Biochemist: One glutamate stands out on this target, a response regulator from *Mucilaginibacter gynuensis*: it sits in a helix, and three residues of the starting nanobody meet there. Let me put both chains down first.
Target: MCRVIVIDDNPMDHLIMRKTLERFDIFHDALFSFSGEAIIAFLEECYDEPAVLPDLIFLDLNMPFSGRAFLQHMEVLYKSLHKQPAIYILSSSIDPADKELVNAYEFVKDFLVKPVSTEALFFIESAYRSEKRLAS
Starting binder: QVQLAESGGGLVQPGGSLRLSCSASGGFDSFFRTGWYRQAPGKQRELVASIGKKRPDKTNYADSVKGRFTISRDNVEKRVYLEMNNLKPEDTAVYYCNAFTIYGKYWGQGTQVTVSS

Predicted starting complex, target first:
């Protein structure tokens, strides 16, 4: 099972993503959090428990504990995690500075414009399932 | 729906001690990290101490309180404590209890600690 966390402080964006995932029956039981700081703290507490660690994180950049701050903390933490998540950045618009974060962090896989398309979500799920099978 | 409540604040002389306590209306078992922050007039809220549920021996303290303050978590009584010893005028602030869940973070209303001769 793919463990997904969506980090976004906007309740409307949570609702949109939740409805899309439900409609297309993908990423069952995705967890929706309002706080990147809370998720960093969670990862620090559970770093050695692959069963509860996420496989994928969808990360909004525009939050009080900013998505950029989240990535900076994740860079320090990433190598110590016993299961390492892939991160997809969410943004409300195309911004070259935000898009460059894909190149700045090895664990950032892609930049996505909100609302995230169903095609992008299916591609991400398919890539996860392929990676899991090859690693077995 | 989680509500945090602080108690134990008050007026104390320099060198004195206080014990702060924080309780929750519910959801305590879901708090994977709890702690204390403080805010002096005209300053930003700063971390004082934090403690994890799973790793209670792994604590974080602000440098200014290290060796004087001790944080602890009681999972039976569902409380978090801050033992404050050798209090200094610089420790005067409103002290806030804080808790993290996967969904977000929660704050109490604060309790005043005043260190004055």
């Amino acid at each position: 099972m793919c463990r997904v966390i969506v980090i976004d402080d906007n309740p409307m964006d949570h609702l949109i993503m939740r409805k899309t995932l439900e409609r297309f029956d993908i990423f069952h039981d995705a967890l929706f959090s309002f706080s990147g700081e809370a998720i960093i703290a969670f990862l620090e507490e559970c770093y050695d428990e692959p069963a509860v660690l996420p496989d994928l994180i969808f990360l909004d950049l525009n939050m009080p504990f900013s998505g950029r701050a989240f990535l900076q903390h994740m860079e320090v933490l990433y190598k110590s995690l016993h299961k390492q998540p892939a991160i997809y950045i969410l943004s409300s618009s195309i911004d070259p500075a935000d898009k460059e974060l894909v190149n700045a962090y090895e664990f950032v896989k892609d930049f996505l414009v909100k609302p995230v398309s169903t095609e992008a979500l299916f591609f991400i799920e398919s890539a996860y399932r392929s990676e899991k099978r090859l690693a077995s | 729906q989680v509500q945090l409540a602080e108690s134990g604040g008050g007026l104390v002389q320099p060198g004195g001690s206080l014990r702060l306590s924080c309780s929750a209306s519910g959801g305590f078992d879901s708090f994977f990290r709890t702690g204390w922050y403080r805010q002096a007039p005209g300053k930003q809220r700063e971390l004082v101490a934090s403690i994890g549920k799973k790793r209670p021996d792994k604590t974080n303290y602000a440098d200014s309180v290290k060796g004087r303050f001790t944080i602890s978590r009681d999972n039976v009584e569902k409380r978090v404590y801050l033992e404050m010893n050798n209090l200094k005028p610089e420790d005067t602030a409103v002290y806030y209890c804080n808790a993290f869940t996967i969904y977000g973070k929660y704050w109490g209303q604060g309790t005043q600690v005043t260190v004055s001769s």
Numbering runs straight along each chain, not by an antibody scheme. Which glutamate is it, and what surrounds it?

Structural biologist: It is target E45. In the starting model, binder F32 and R33, both in CDR1, and R55 in CDR2 all contact it. The helix around it offers two kinds of surface: a greasy patch of A38, A41 and F42, and acids at E37, E44 and E45, with D48 and E49 in the loop just beyond. Binder F100, in CDR3, lies against E37, A38 and A41. Next to it, I102 reaches L31 and F42, Y103 pairs backbone to backbone with F34 in the loop after the strand, and K105 forms a salt bridge with E37. K54, in CDR2, does the same with E49.

Structures and outcomes here are all computed by a structural model, so treat them as likely but untested by experiment.

Biochemist: Start with CDR2. Can the K54R candidate out-bind the parent?

Structural biologist: No, it is predicted to tie, so the parent stays. K54 lies against target E49 and forms a salt bridge with it. R54 keeps both contacts and adds a salt bridge with D48. Both side chains are positively charged, which probably suits this acidic loop equally well; the extra contact brings no predicted gain.

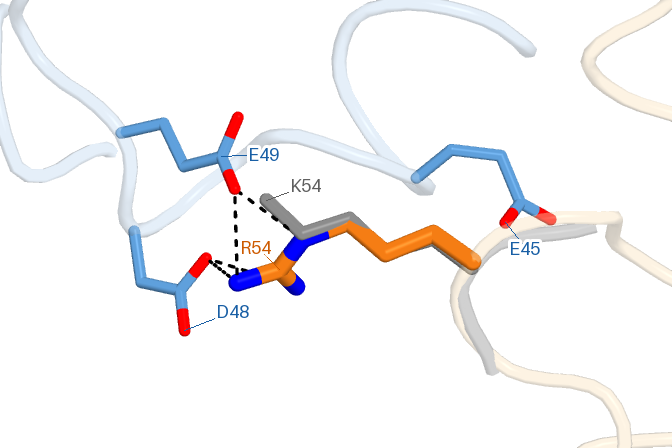
K54R in close-up, with the old side chain in gray, the new one in orange, and target residues E45, D48 and E49 in blue. Each close-up shows one of several predicted models, with close polar atoms joined by dashes; the text counts only contacts that most of the models share.

Biochemist: Now CDR1. What would you expect if F32L were applied to the binder and then tested against the target?

Structural biologist: Expect weaker binding, probably, so this replacement is not carried forward. F32 rests its ring against target A38, A41, F42 and E45. With L32, the model no longer places the binder convincingly, so there are no new contacts to read. Leucine is still greasy but has no aromatic ring, and that may be what this patch misses.

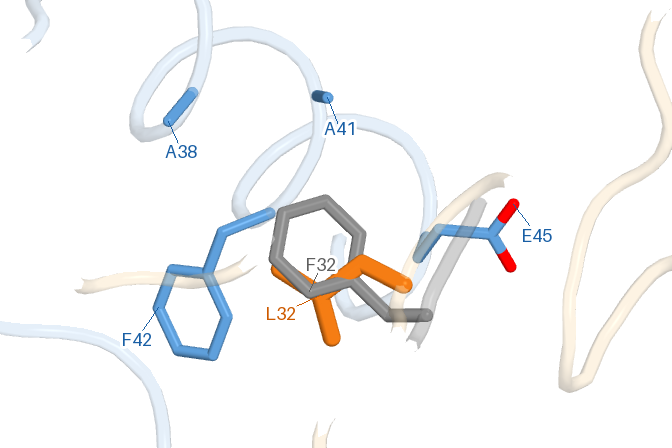
F32L in close-up, with target residues A38, A41, F42 and E45.

Biochemist: Next door, does R33K raise predicted binding?

Structural biologist: It doesn't; predicted binding is flat, and the parent is unchanged. R33 lies along target A41 and forms salt bridges with E44 and E45. K33 holds none of these contacts reliably, and I102 also loses its contact with L31. The contacts alone would suggest a loss, so they don't explain the tie. Perhaps a positive charge near these acids is enough, even without a settled partner.

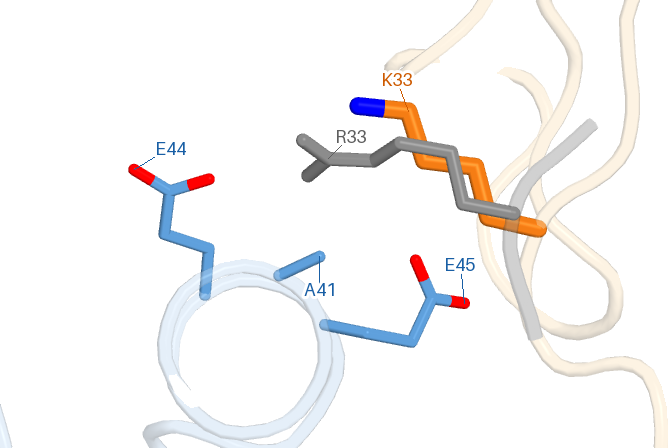
R33K in close-up, with target residues A41, E44 and E45.

Biochemist: Back to CDR2, where position 52 is a glycine. Can the G52S candidate out-bind the parent?

Structural biologist: Yes, it is predicted to, and it becomes the new parent. G52 has only a marginal contact with target E45, whereas S52 forms a hydrogen bond with it. A small polar side chain probably gives the glutamate a partner that glycine, with no side chain, cannot.

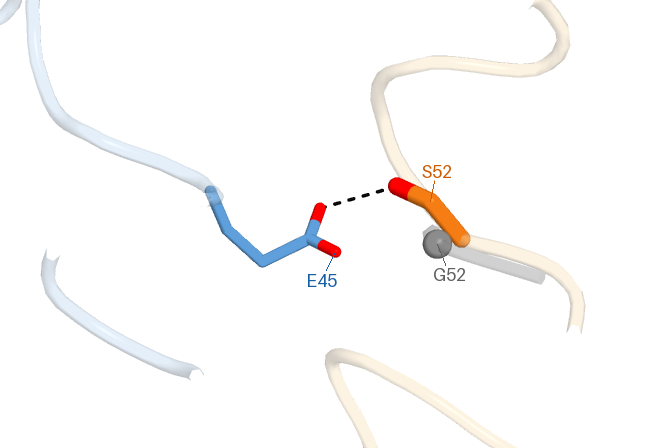
G52S in close-up, with target residue E45.

Biochemist: With S52 in place, the background has changed. What would you expect if F32L were applied to this parent and then tested?

Structural biologist: Expect much weaker binding, likely; the parent keeps F32. In this parent, F32 contacts target A41, F42 and E45. L32 again leaves the model without a trustworthy placement, and the predicted loss is larger than it was in the earlier background. The same inference holds: greasiness without an aromatic ring seems not to be enough.

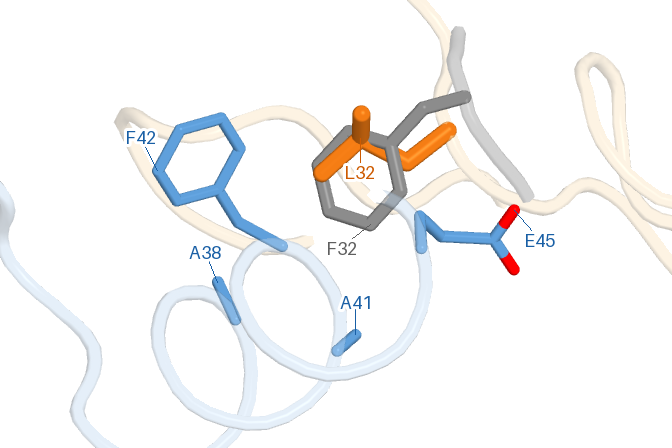
F32L in close-up on the newer parent, with target residues A38, A41, F42 and E45.

Biochemist: Say whether F32V raises predicted binding.

Structural biologist: It doesn't; it lowers it by a large margin, and F32 stays. The contacts at stake are the same three, A41, F42 and E45 on the target, and V32 gives no reliable docked arrangement to replace them. Valine is smaller than leucine and also lacks a ring, so it probably leaves even more of the patch uncovered.

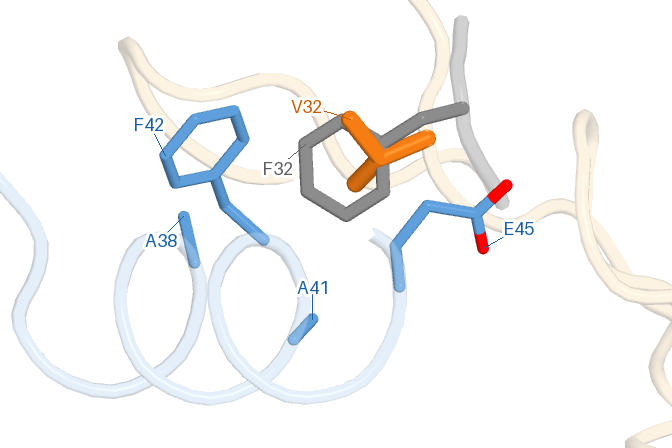
F32V in close-up, with target residues A38, A41, F42 and E45.

Biochemist: Position 52 has gone from glycine to serine. Can the S52L candidate out-bind the parent?

Structural biologist: No, it is predicted to fall far short, so S52 remains. S52 hydrogen-bonds to target E45. Leucine's side chain cannot form that bond, and the model finds no dependable pose for the variant. A bulky, greasy group facing a charged glutamate is probably a poor match.

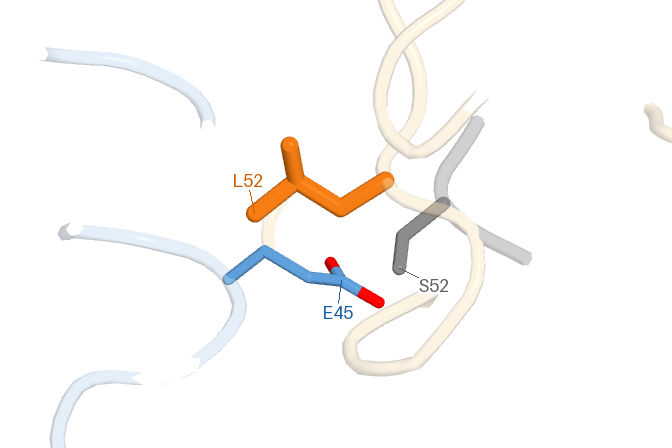
S52L in close-up, with target residue E45.

Biochemist: Then something larger but still polar. What would you expect if S52H were applied to the binder and then tested against the target?

Structural biologist: Expect weaker binding, likely, and the parent is kept. H52 retains the hydrogen bond to target E45 and even lies against it, so the local contacts look richer. Elsewhere, though, R33 loses its salt bridge with the same glutamate. The larger ring may crowd a residue that R33 also needs, which would make the exchange a poor one.

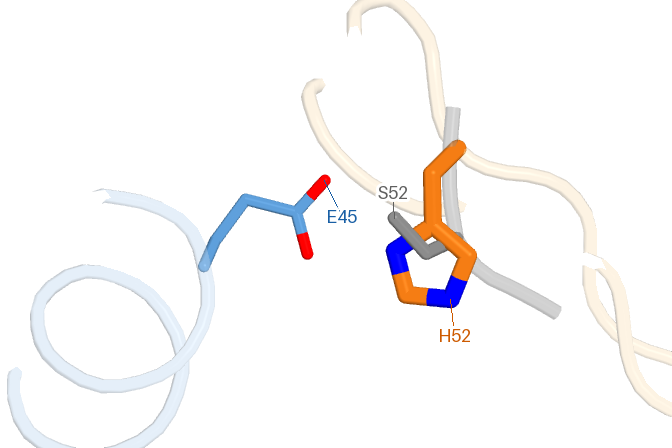
S52H in close-up, with target residue E45.

Biochemist: Over to CDR3. Say whether F100N raises predicted binding.

Structural biologist: It doesn't; it lowers it, so F100 stays. F100 covers target E37, A38 and A41, while N100 makes no lasting contact with the target. Other contacts go too: the R33 salt bridge with E44, the K54 salt bridge with E49, and the hydrogen bond from the Y103 backbone to S33. A small polar side chain probably cannot replace a large aromatic one against the two alanines.

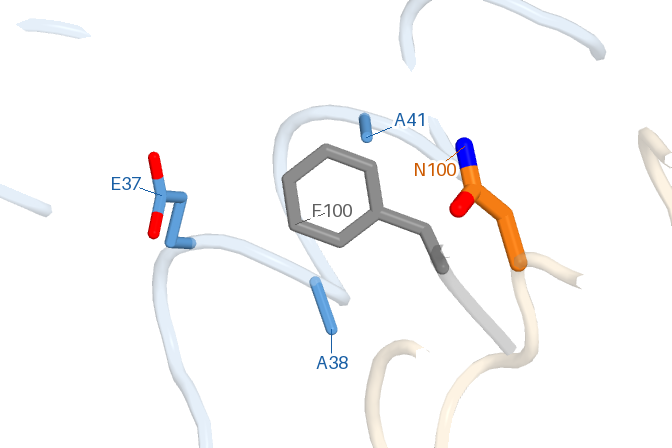
F100N in close-up, with target residues E37, A38 and A41.

Biochemist: Return to CDR1 with a longer, flexible side chain. Can the F32M candidate out-bind the parent?

Structural biologist: No, it is expected to fall far short, and the parent holds. F32 touches target A41, F42 and E45; M32 yields no binding arrangement the model trusts. Methionine is both long and greasy, so neither reach nor greasiness appears sufficient here. The missing feature it shares with leucine and valine is the aromatic ring.

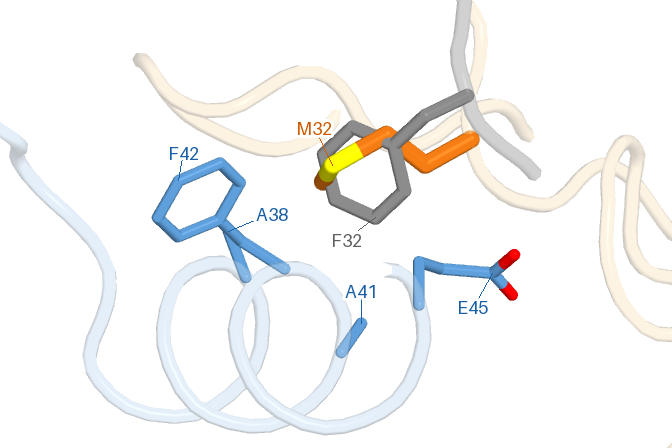
F32M in close-up, with target residues A38, A41, F42 and E45.

Biochemist: Now a swap that keeps the charge. What would you expect if R55K were applied to the binder and then tested?

Structural biologist: Expect much weaker binding, probably; R55 is retained. Its side chain does three jobs on the target: it hydrogen-bonds to the backbone of E45, lies against Y47 and forms a salt bridge with D48. With K55, the model offers no pose worth reading. Lysine has the same charge but a smaller polar end with fewer hydrogen-bonding groups, so it probably cannot do all three jobs at once.

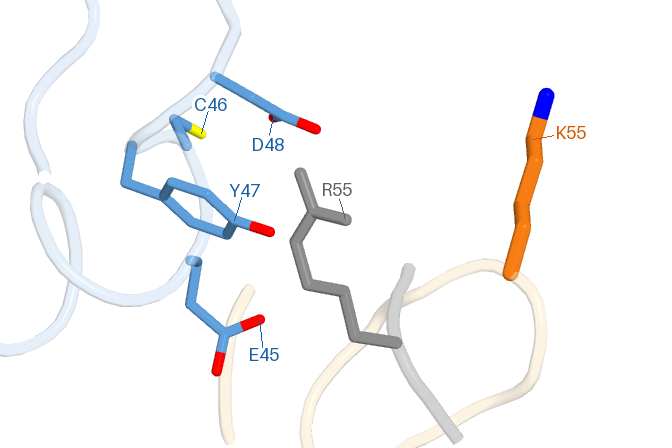
R55K in close-up, with the variant laid onto the earlier design's pose and target residues E45, C46, Y47 and D48 shown.

Biochemist: Say whether F100E raises predicted binding.

Structural biologist: It doesn't; it lowers it, so the parent stands. F100 sits over target E37, A38 and A41, and E100 leaves the model unsure where the binder goes. It is tempting to blame repulsion from E37, but asparagine, which is uncharged, also does worse here. Losing the greasy aromatic surface is the simpler inference.

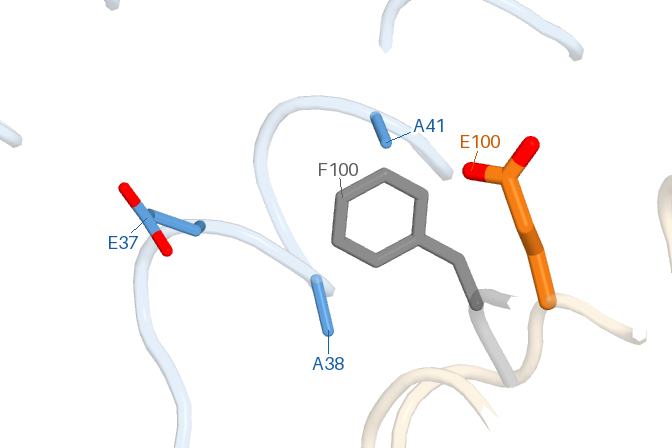
F100E in close-up, with target residues E37, A38 and A41.

Biochemist: K54R was first tried before S52 arrived. Can that candidate out-bind the present parent?

Structural biologist: No, it is predicted to tie again, and K54 stays. K54 forms a salt bridge with target E49. R54 forms salt bridges with both D48 and E49, lies against E49 and hydrogen-bonds to the backbone of E45. That is a longer list of contacts with no predicted benefit, perhaps because either positive side chain already satisfies this acidic loop.

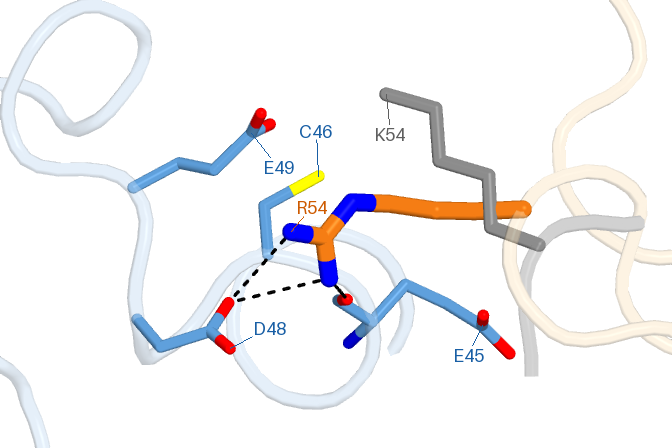
K54R in close-up on the newer parent, with target residues E45, C46, D48 and E49.

Biochemist: In CDR3, what would you expect if Y103E were applied to the binder and then tested against the target?

Structural biologist: Expect stronger binding, probably, and this candidate becomes the parent. Y103 lies against target L31, its backbone hydrogen-bonds to S33, and it pairs backbone to backbone with F34. In the model of this variant, E103 keeps only the pairing with F34. The contacts therefore don't explain the gain. They do suggest that the tyrosine side chain is not essential here, since the surviving contact belongs to the backbone.

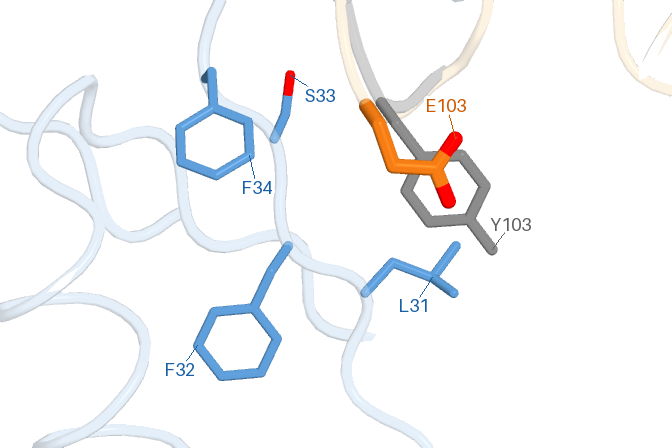
Y103E in close-up, with target residues L31, F32, S33 and F34.

Biochemist: Say whether F100R raises predicted binding on this new parent.

Structural biologist: It doesn't; it lowers it by a large margin, and F100 is kept. The aromatic contacts with target E37, A38 and A41 are at stake again, and R100 gives no believable placement. Arginine could in principle attract E37, yet it fares badly, as glutamate does. So charge of either sign seems a poor substitute for a greasy ring at this spot.

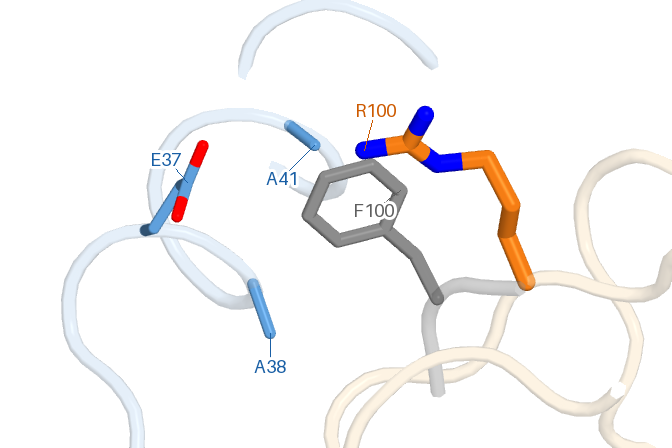
F100R in close-up, with target residues E37, A38 and A41.

Biochemist: And beside E103 there is a glycine. Can the G104D candidate out-bind the parent?

Structural biologist: Yes, it is predicted to, so it replaces the parent. G104 only grazes target S33, S35 and A38. D104 does little more, adding a similarly marginal touch on F34. These contacts are too slight to account for the improvement, and I would leave the cause open.

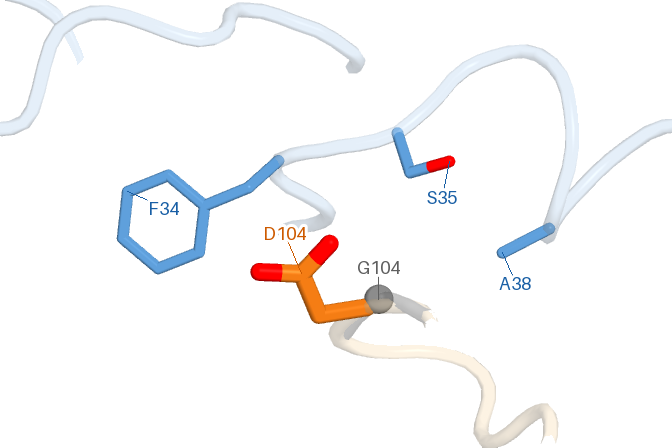
G104D in close-up, with target residues F34, S35 and A38.

Biochemist: So which design ends up on top, and how does it compare with the start?

Structural biologist: The one carrying G52S, Y103E and G104D together. It is predicted to bind far better than the starting design, and the model is confident of its interface.
Final binder: QVQLAESGGGLVQPGGSLRLSCSASGGFDSFFRTGWYRQAPGKQRELVASISKKRPDKTNYADSVKGRFTISRDNVEKRVYLEMNNLKPEDTAVYYCNAFTIEDKYWGQGTQVTVSS

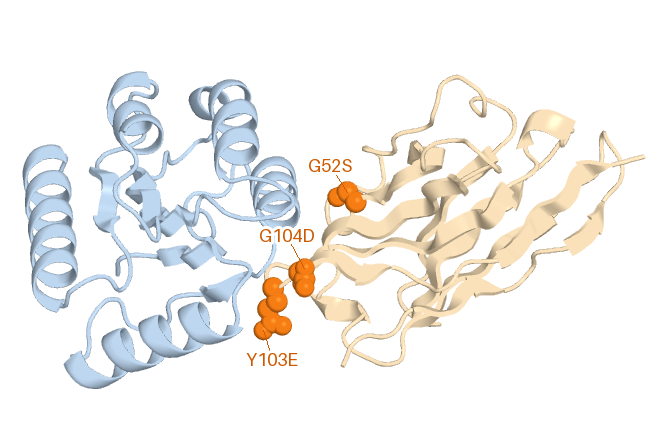
The whole final complex, with the target in pale blue, the binder in pale orange, and the side chains that differ from the start as orange spheres.

Biochemist: What, then, does this target want from a binder?

Structural biologist: The predictions favor an aromatic side chain at each of two CDR positions. At 32, phenylalanine meets target A41, F42 and E45, and leucine, valine and methionine all do worse. At 100, phenylalanine covers E37, A38 and A41, and asparagine, glutamate and arginine all do worse. Avoid trading either ring for a merely greasy or a polar side chain, as tried at each.

At 52, they favor something small and polar that can hydrogen-bond to E45. Serine beats glycine, leucine and histidine, so making that contact is not enough if the side chain is bulky.

Biochemist: And the positive charges facing all those acids?

Structural biologist: They are not interchangeable. At 55, keep arginine, because lysine is predicted to be far worse. At 54, lysine and arginine tie. At 33 they tie too, even though lysine loses the visible salt bridges; no uncharged residue is tried at either position, so the need for charge there is an inference. I102, against L31 and F42, and K105, paired with E37, look useful from their contacts, but neither is varied.

At 103 and 104, glutamate and aspartate are each favored over the residues they replace, for reasons the contacts don't show. Take those two as leads to test, not as a general rule that acids suit this edge of the target.